# Shaping a minibinder for nicotinate-nucleotide adenylyltransferase

A phenylalanine on a target loop gathers several of the starting binder's hydrophobic side chains around its ring. The target is nicotinate-nucleotide adenylyltransferase from an unclassified Pseudomonas, and its partner is a 76-residue minibinder. Every structure and every effect on binding here is computed, not measured.

Target sequence: MYEIAVYGGAFNPPHIGHVNVMLEAARLARRVLVVPSFRHPDGKQMADHALRVDWLQRIVTHLQAAAISVSDVEQQLAADQPGPVYSYALLDHLAASLGVADRQLALVVGPDVLQQLPRFYQGEALLRRFAVISIAEQAPVRSSLLRERLLQGEALPEHWLAPGLNPLNYRHYAVAGH

Starting binder: MTESEKEFLKALDEYLENGKSSEDFDKLKDKFIDVMDDNGYDISLYMGISKENTLELIKDYLKKNGMPEYYKKLSE

Predicted complex (target, then binder):
């Protein structure tokens, strides 16, 4: 069992697949830190970082999962450093700030990503220094599908939604420009 | 086929047709990241990825998703 699992993603918006990953990660680590990304790699607009943090906090509170917490740490890293927030830099920061041994800090990735991790920026260094956990979302839904349906005024299947959020929270995406 | 996949393939066609220019590559990468985001991958992993490694990820995607003609053209 790892000390901390780090689960990064856009969560734009969160959905049931993300919750499934959080819960599975909590079986493999003493703590799960959910870390919404601050910036898109290409600068595209996402829902505000603070809003995505708030949505995730509502989900975690609803789940009553004491091992799972949400961090806005990428906002601080983006303010402290010029340029992007790299996954390696995130893990390096968390290991130091939380006082966790490198091998006890695990990045959560999808199954396809594990094989390809050496191709990402500093991916080999990440693998040598930190742990990696492979977890599939196992859901038939994606954030883009939710955004598309909401923009078109379509109903959302309730079982796609993240527990703790209701259709009113998702209405954020019913307005053009998201 | 999703809208993001359509836009990605359009950018891939332009990249291949226009002599694999840097400008067309930047658009191709942008649209590829959209496809990966739509498939639930953590977009933060794509920060700072090199052109060479991006192209290898795109090739893997094309092979996995039954697009061998694109895979072949991109491998040339």
């Amino acid at each position: 069992m790892y000390e901390i699992a780090v689960y990064g993603g856009a969560f734009n918006p969160p959905h049931i697949g993300h919750v499934n990953v959080m819960l599975e990660a909590a079986r493999l680590a003493r703590r799960v830190l959910v870390v919404p990304s601050f910036r898109h790699p290409d600068g595209k607009q996402m829902a505000d970082h603070a809003l995505r943090v708030d949505w995730l906090q509502r989900i975690v509170t609803h789940l009553q999962a004491a091992a799972i917490s949400v961090s806005d740490v990428e906002q601080q890293l983006a303010a402290d450093q010029p340029g992007p927030v790299y996954s390696y830099a995130l893990l390096d920061h968390l290991a130091a700030s939380l006082g966790v041994a490198d091998r006890q800090l695990a990045l959560v990735v999808g199954p396809d990503v594990l094989q390809q991790l050496p191709r990402f920026y500093q991916g080999e260094a990440l693998l040598r220094r930190f742990a990696v956990i492979s977890i599939a979302e196992q859901a038939p839904v994606r954030s883009s599908l939710l955004r598309e349906r909401l923009l078109q005024g379509e109903a959302l299947p309730e079982h796609w939604l993240a527990p703790g959020l209701n259709p009113l929270n998702y209405r954020h995406y019913a307005v053009a420009g998201h | 086929m999703t809208e993001s996949e359509k836009e990605f393939l359009k950018a891939l066609d332009e990249y291949l047709e226009n002599g694999k220019s840097s400008e067309d590559f930047d658009k191709l990468k942008d649209k590829f990241i959209d496809v990966m985001d739509d498939n639930g991958y953590d977009i933060s992993l794509y920060m700072g990825i090199s052109k060479e490694n991006t192209l290898e990820l795109i090739k893997d995607y094309l092979k996995k998703n039954g697009m061998p003609e694109y895979y072949k053209k991109l491998s040339e």

Each variant is built from and compared with the reference, the best design so far. Changes are always in the binder.

## D to S at position 30, D to N at 42, M to A at 47

Q: In helix 2, binder D30 lies against the target's like-charged D42. In the following loop, binder D42 touches target G8 and G9, while M47 meets target R39, P41, P84 and Y86. What does replacing all three do?

A: The variant comes out far ahead in the prediction and becomes the reference. S30 hydrogen-bonds to target D42 and K44, N42 stays against the glycines, and A47 keeps target P84 and Y86. Relief of charge repulsion may contribute, though no change is tested alone.

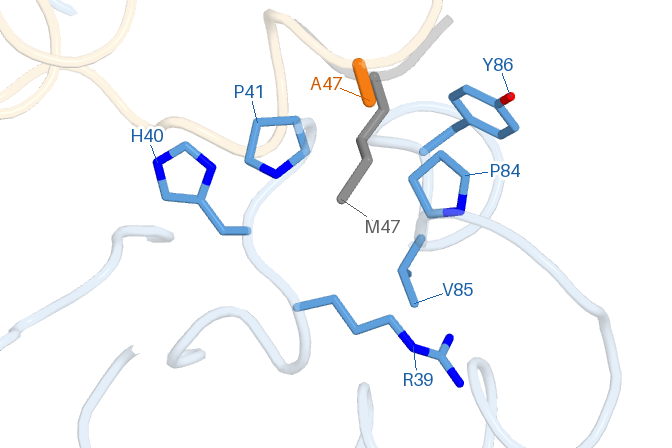
M to A at position 47 near target R39, P41, P84 and Y86, with the old side chain gray, the new orange and the target blue. The close-ups each come from a single predicted structure, whose polar contacts are dashed; only those that persist from model to model count as bonds in the text.

## Y to I at position 41

Q: The binder's loop residue Y41 touches target G110 and V113 and hydrogen-bonds to D112. How does isoleucine compare?

A: It comes out ahead in the prediction and is carried forward. Of those partners, I41 keeps only V113. A smaller side chain may fit more comfortably here, since the contacts alone do not explain the gain.

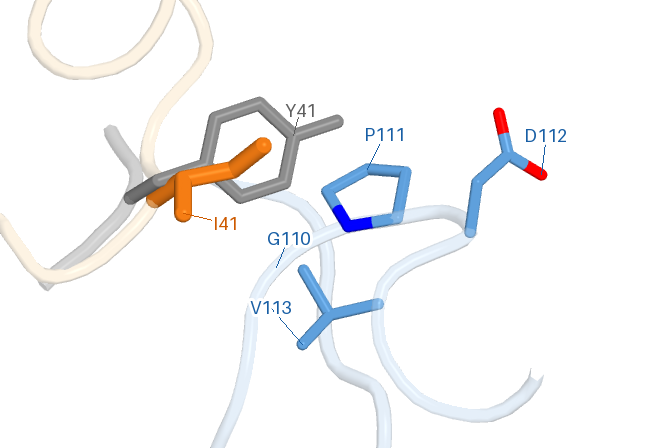
Y to I at position 41, beside target G110, D112 and V113.

## S to N at position 44

Q: S44, in the binder's loop, hydrogen-bonds to target S37. What does a longer polar side chain do?

A: The prediction is about level, so the reference stays. N44 reaches target E74 as well as S37, but the added hydrogen bond may only repay the cost of taking the amide out of water.

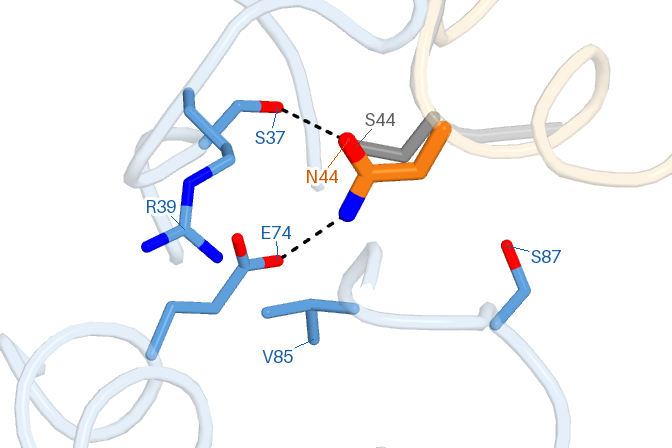
S to N at position 44, with target S37, E74 and V85.

## I to P at position 43

Q: The binder's loop residue I43 rests on target A10, H40 and P41. What happens with proline?

A: The two finish roughly even, and isoleucine stays. P43 keeps target H40 and P41 but loses A10. Contacts form and break elsewhere, possibly cancelling out.

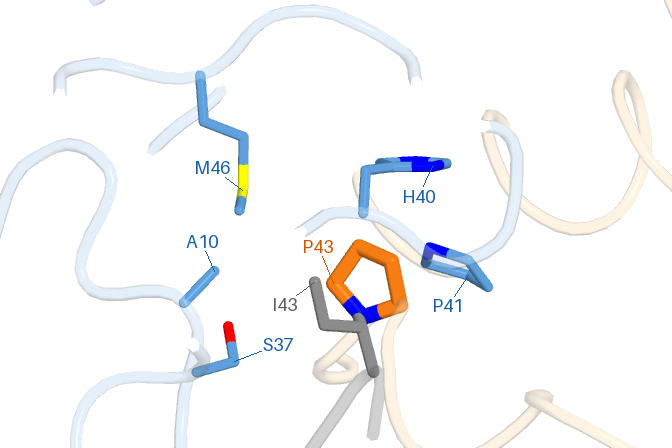
I to P at position 43, near target A10, H40 and P41.

## G to L at position 40, I to L at 41, L to S at 57

Q: In the binder's loop, G40 grazes target G110 and E137, and I41 touches V113. Binder L57, in helix 3, lies against target Q116, R119 and F120. How do two leucines and a serine fare?

A: They fall far behind in the prediction. L40 reaches target H18 and E137, L41 keeps V113, and S57 hydrogen-bonds to Q116 but leaves R119 and F120. Lost hydrophobic cover or the loss of a flexible glycine could be responsible.

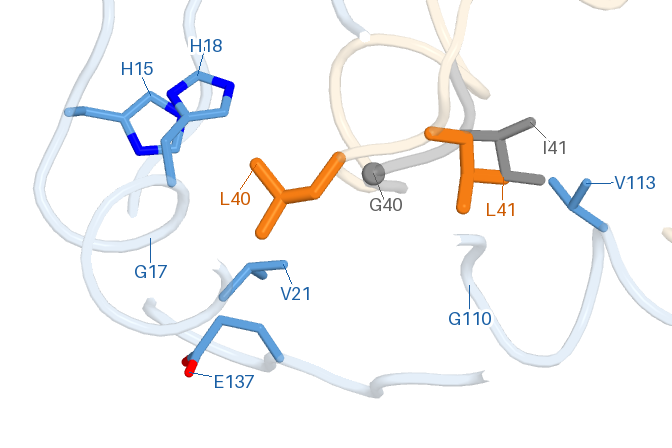
G to L at position 40 and I to L at 41, with target H18, V113 and E137.

## N to Y at position 42

Q: The binder's loop residue N42 touches target G8. Does an aromatic ring alter things?

A: The predicted result is much the same, and asparagine remains. Y42 adds contacts with target E74, L90 and L107, including a hydrogen bond to E74. There seems to be room here, but little reward for filling it.

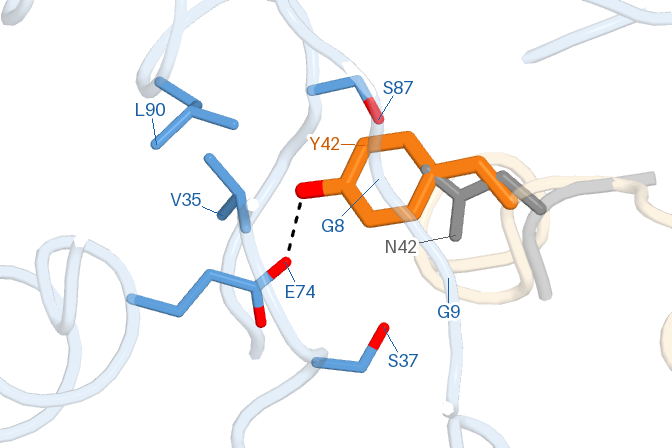
N to Y at position 42, among target G8, E74 and L90.

## L to Y at position 45, G to T at 48, I to A at 49

Q: Binder loop residues L45 and I49 both lean on target F120, while G48 brushes target Y86 and Y121. What follows from redistributing their bulk?

A: The prediction puts this variant far behind. Y45 adds target S87, L107, V109 and V113, and T48 meets Y86, but A49 no longer reaches F120. The new contacts may come at the price of a strained loop and a less covered ring.

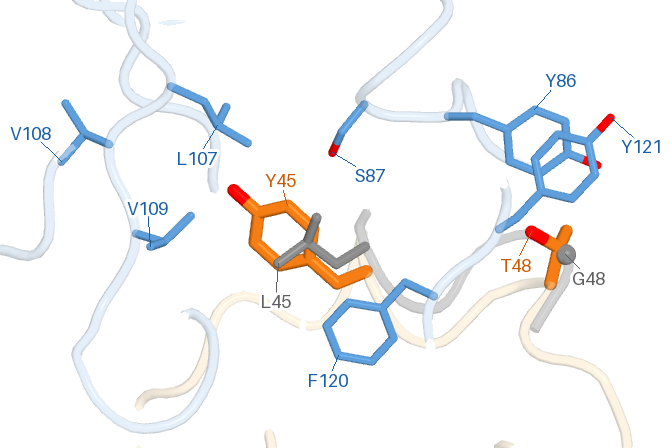
L to Y at position 45 and G to T at 48, with target Y86, L107, V109 and F120.

## Y to P at position 46, E to Q at 56, K to W at 64

Q: The binder's loop residue Y46 touches target F120. In helix 3, E56 and K64 form salt bridges with target R119 and D112, respectively. What do these replacements bring?

A: The variant lands far behind in the prediction, with a placement too uncertain for its contacts to be read. Removing an aromatic contact and both charge pairs together may be too much, but the causes cannot be separated.

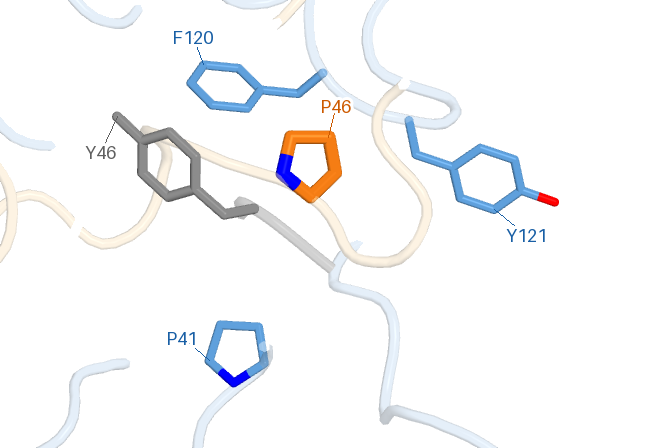
Y to P at position 46, overlaid on the reference's pose near target P41, F120 and Y121.

## N to L at position 39, E to V at 56, L to Y at 57

Q: Binder N39, in helix 2, skims target P111 and R142. Binder E56 pairs with target R119, and L57 covers Q116, R119 and F120. How does this trio of changes do?

A: It comes out far behind in the prediction. The L39 backbone hydrogen-bonds to target R142, V56 touches R119 without a salt bridge, and Y57 keeps leucine's partners while bonding to the Q116 backbone. Crowding at 57 is possible, though the contacts offer no clear explanation.

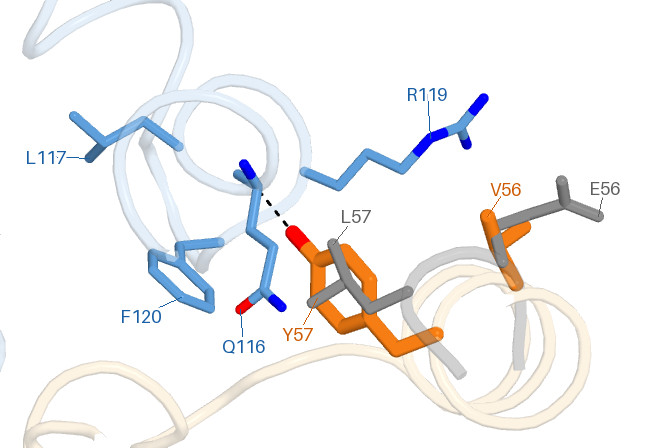
E to V at position 56 and L to Y at 57, against target Q116, R119 and F120.

## D to Q at position 34

Q: D34, in the binder's helix 2, forms a salt bridge with target K44. What does a neutral amide do there?

A: This single change leaves the design far behind in the prediction. Q34 hardly reaches target K44, and the binder's S30 backbone loses its bond to that lysine too. The charge pair probably helps seat helix 2.

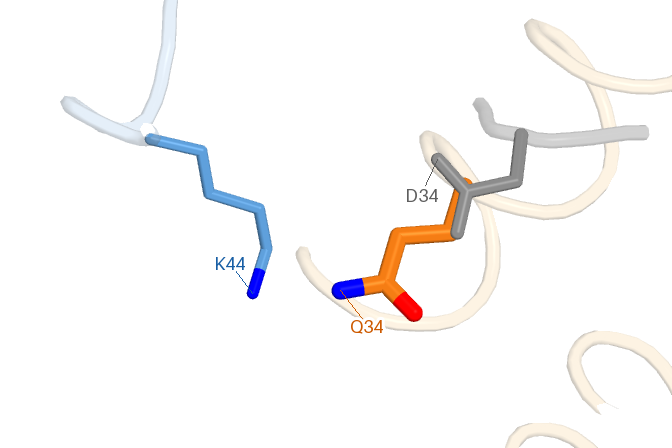
D to Q at position 34, opposite target K44.

## E to Y at position 3, S to R at 30, D to A at 38

Q: Binder E3, in helix 1, sits near the target's like-charged E148. In helix 2, S30 hydrogen-bonds to target K44, and D38 to target R142 and S144. Where do these changes lead?

A: The variant comes out behind in the prediction. Y3 finds no lasting partner, R30 rests on target D42 without bonding to K44, and A38 only grazes R142 and S144. The lost hydrogen bonds along helix 2 are a plausible cause.

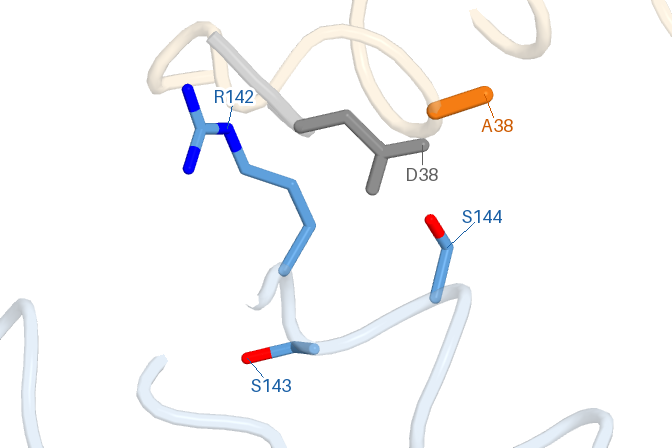
D to A at position 38, beside target R142, S143 and S144.

## E to D at position 56

Q: E56, in the binder's helix 3, makes a salt bridge with target R119. Does the acid's length matter?

A: The prediction hardly moves, and glutamate is retained. D56 makes the same bridge, probably because the long arginine can adjust to either acid.

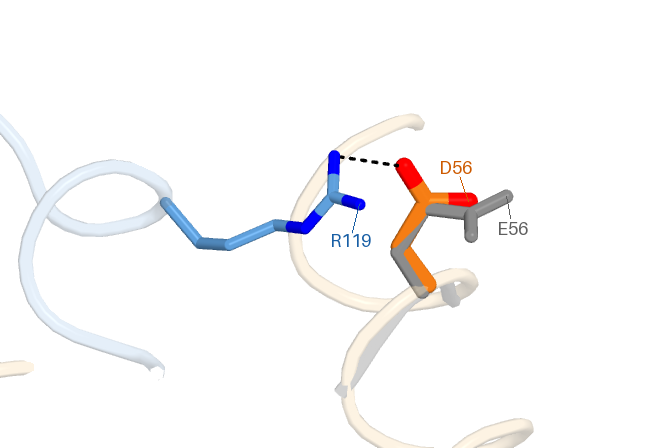
E to D at position 56, facing target R119.

## E to K at position 3, I to E at 41, S to N at 44

Q: Binder E3 lies near target E148, I41 touches target V113, and S44 hydrogen-bonds to target S37. What happens when all three change?

A: This variant moves ahead in the prediction and becomes the reference. K3 removes a like-charge pairing, though it scarcely touches target E148. E41 keeps target V113 and hydrogen-bonds to the G110 backbone, while N44 bonds to target S37, E74 and the V85 backbone. Since N44 alone is neutral, the gain probably involves the other changes or the combination.

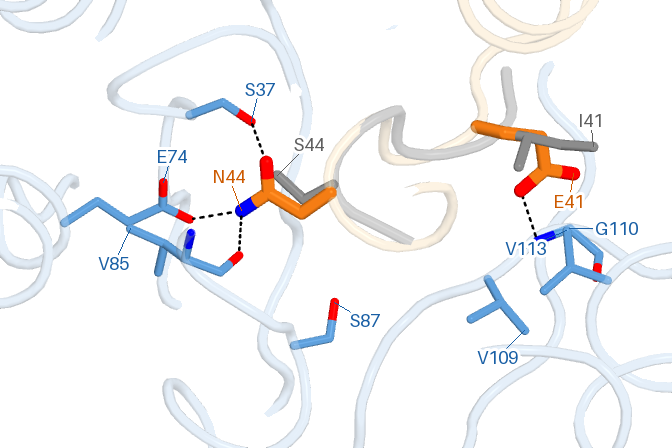
I to E at position 41 and S to N at 44, with target S37, E74, V85, G110 and V113.

## E to D at position 5, I to M at 43, Y to L at 46

Q: Binder E5, in helix 1, brushes target R142. In the loop, I43 nestles among target A10, S37, H40, P41 and M46, and binder Y46 meets target F120. How do these fairly conservative changes fare?

A: Together they fall behind in the prediction. D5 has no stable contact, L46 keeps target F120, and M43 loses target A10 and S37. Binder N44 also loses its bond to S37, suggesting a poorer fit for this stretch of loop.

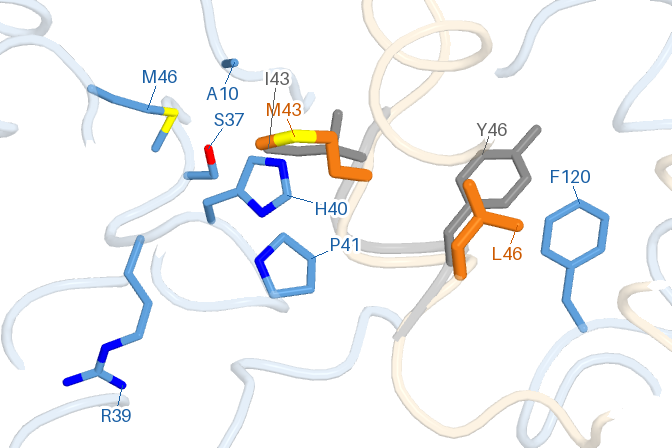
I to M at position 43 and Y to L at 46, with target A10, S37, H40, P41 and F120.

## I to V at position 49

Q: The binder's loop residue I49 touches target F120. What does trimming one carbon do?

A: The variant draws about level in the prediction and is not kept. V49 still reaches the ring, which may be all this position needs.

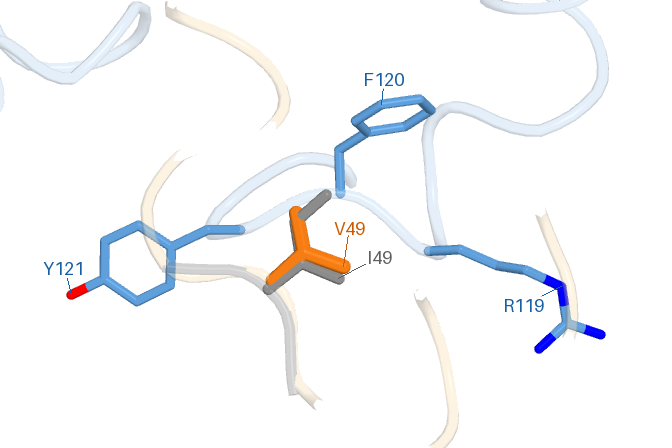
I to V at position 49, near target R119, F120 and Y121.

## S to M at position 30, D to Y at 38, N to M at 44

Q: Binder S30 hydrogen-bonds to target D42 and K44, D38 to target S144, and binder N44 to target S37, E74 and V85. How do larger, more hydrophobic residues compare?

A: They come out far behind in the prediction, and no reliable bound arrangement emerges. Methionine cannot replace those hydrogen bonds and tyrosine adds bulk, so these polar sites are probably left poorly matched.

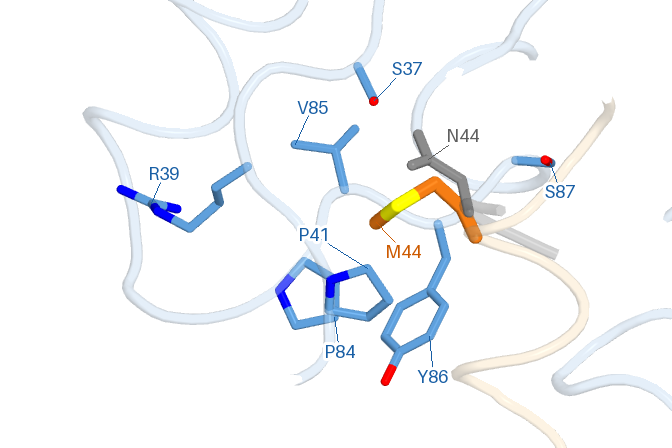
N to M at position 44, near target S37, V85 and S87.

## D to M at position 37

Q: D37, in the binder's helix 2, only skims target A10. What does methionine do here?

A: The prediction places it far behind. M37 reaches target H40, while binder I43 loses target A10. Methionine may disturb the loop's seating, or the lost charge may matter, but these small contact shifts do not explain so large a drop.

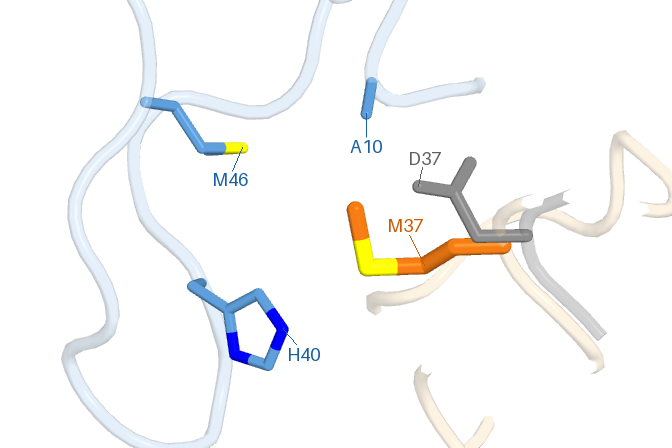
D to M at position 37, with target A10, H40 and M46.

## K to E at position 6

Q: K6, in the binder's helix 1, has no lasting contact with the target. Does reversing its charge register?

A: The prediction is essentially unchanged, and the reference stands. E6 also finds no partner, so the position probably lies too far away to matter.

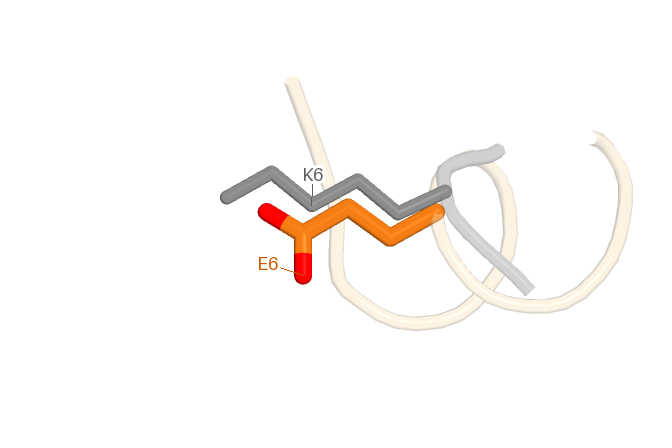
K to E at position 6, with no target residue near enough to draw.

## The resulting design and what this target wants

The best design comes out far ahead of the start in the prediction and has a confidently modelled interface. It carries E to K at position 3, D to S at 30, Y to E at 41, D to N at 42, S to N at 44 and M to A at 47.

Final binder: MTKSEKEFLKALDEYLENGKSSEDFDKLKSKFIDVMDDNGENINLYAGISKENTLELIKDYLKKNGMPEYYKKLSE

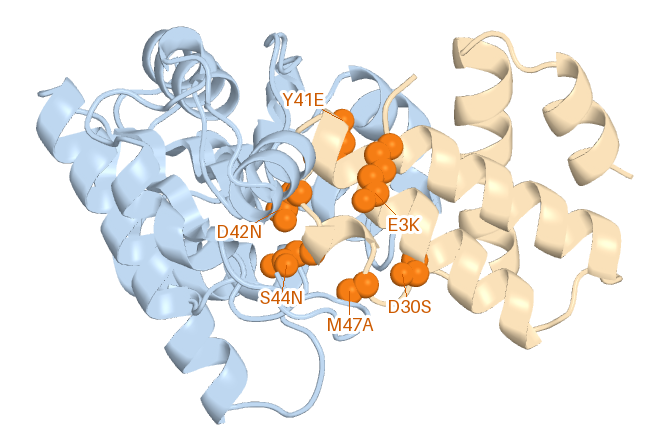
The final complex, with the target pale blue, the binder pale orange and side chains that differ from the start as orange spheres.

Along binder helix 2, the predictions favor short polar side chains: an acid at 34 for target K44, serine at 30 for target D42 and K44, and aspartate at 37 and 38, the latter facing target R142 and S144. The evidence is cleanest at 34 and 37, where single changes cause large predicted losses.

In the binder's loop, they favor isoleucine at 43 against target H40 and P41, with proline tolerated, and a hydrogen-bonding serine or asparagine at 44. Position 41 does better with isoleucine than tyrosine, and accepts glutamate in the best combination. Hydrophobic binder residues at 45, 46, 49 and 57 surround target F120, while an acid at 56 and lysine at 64 face target R119 and D112.

The predictions argue against uncovering target F120, placing like charges together, or trading the polar anchors for hydrophobic bulk, although much of that evidence comes from combined changes. Extra contacts alone are no assurance of better predicted binding.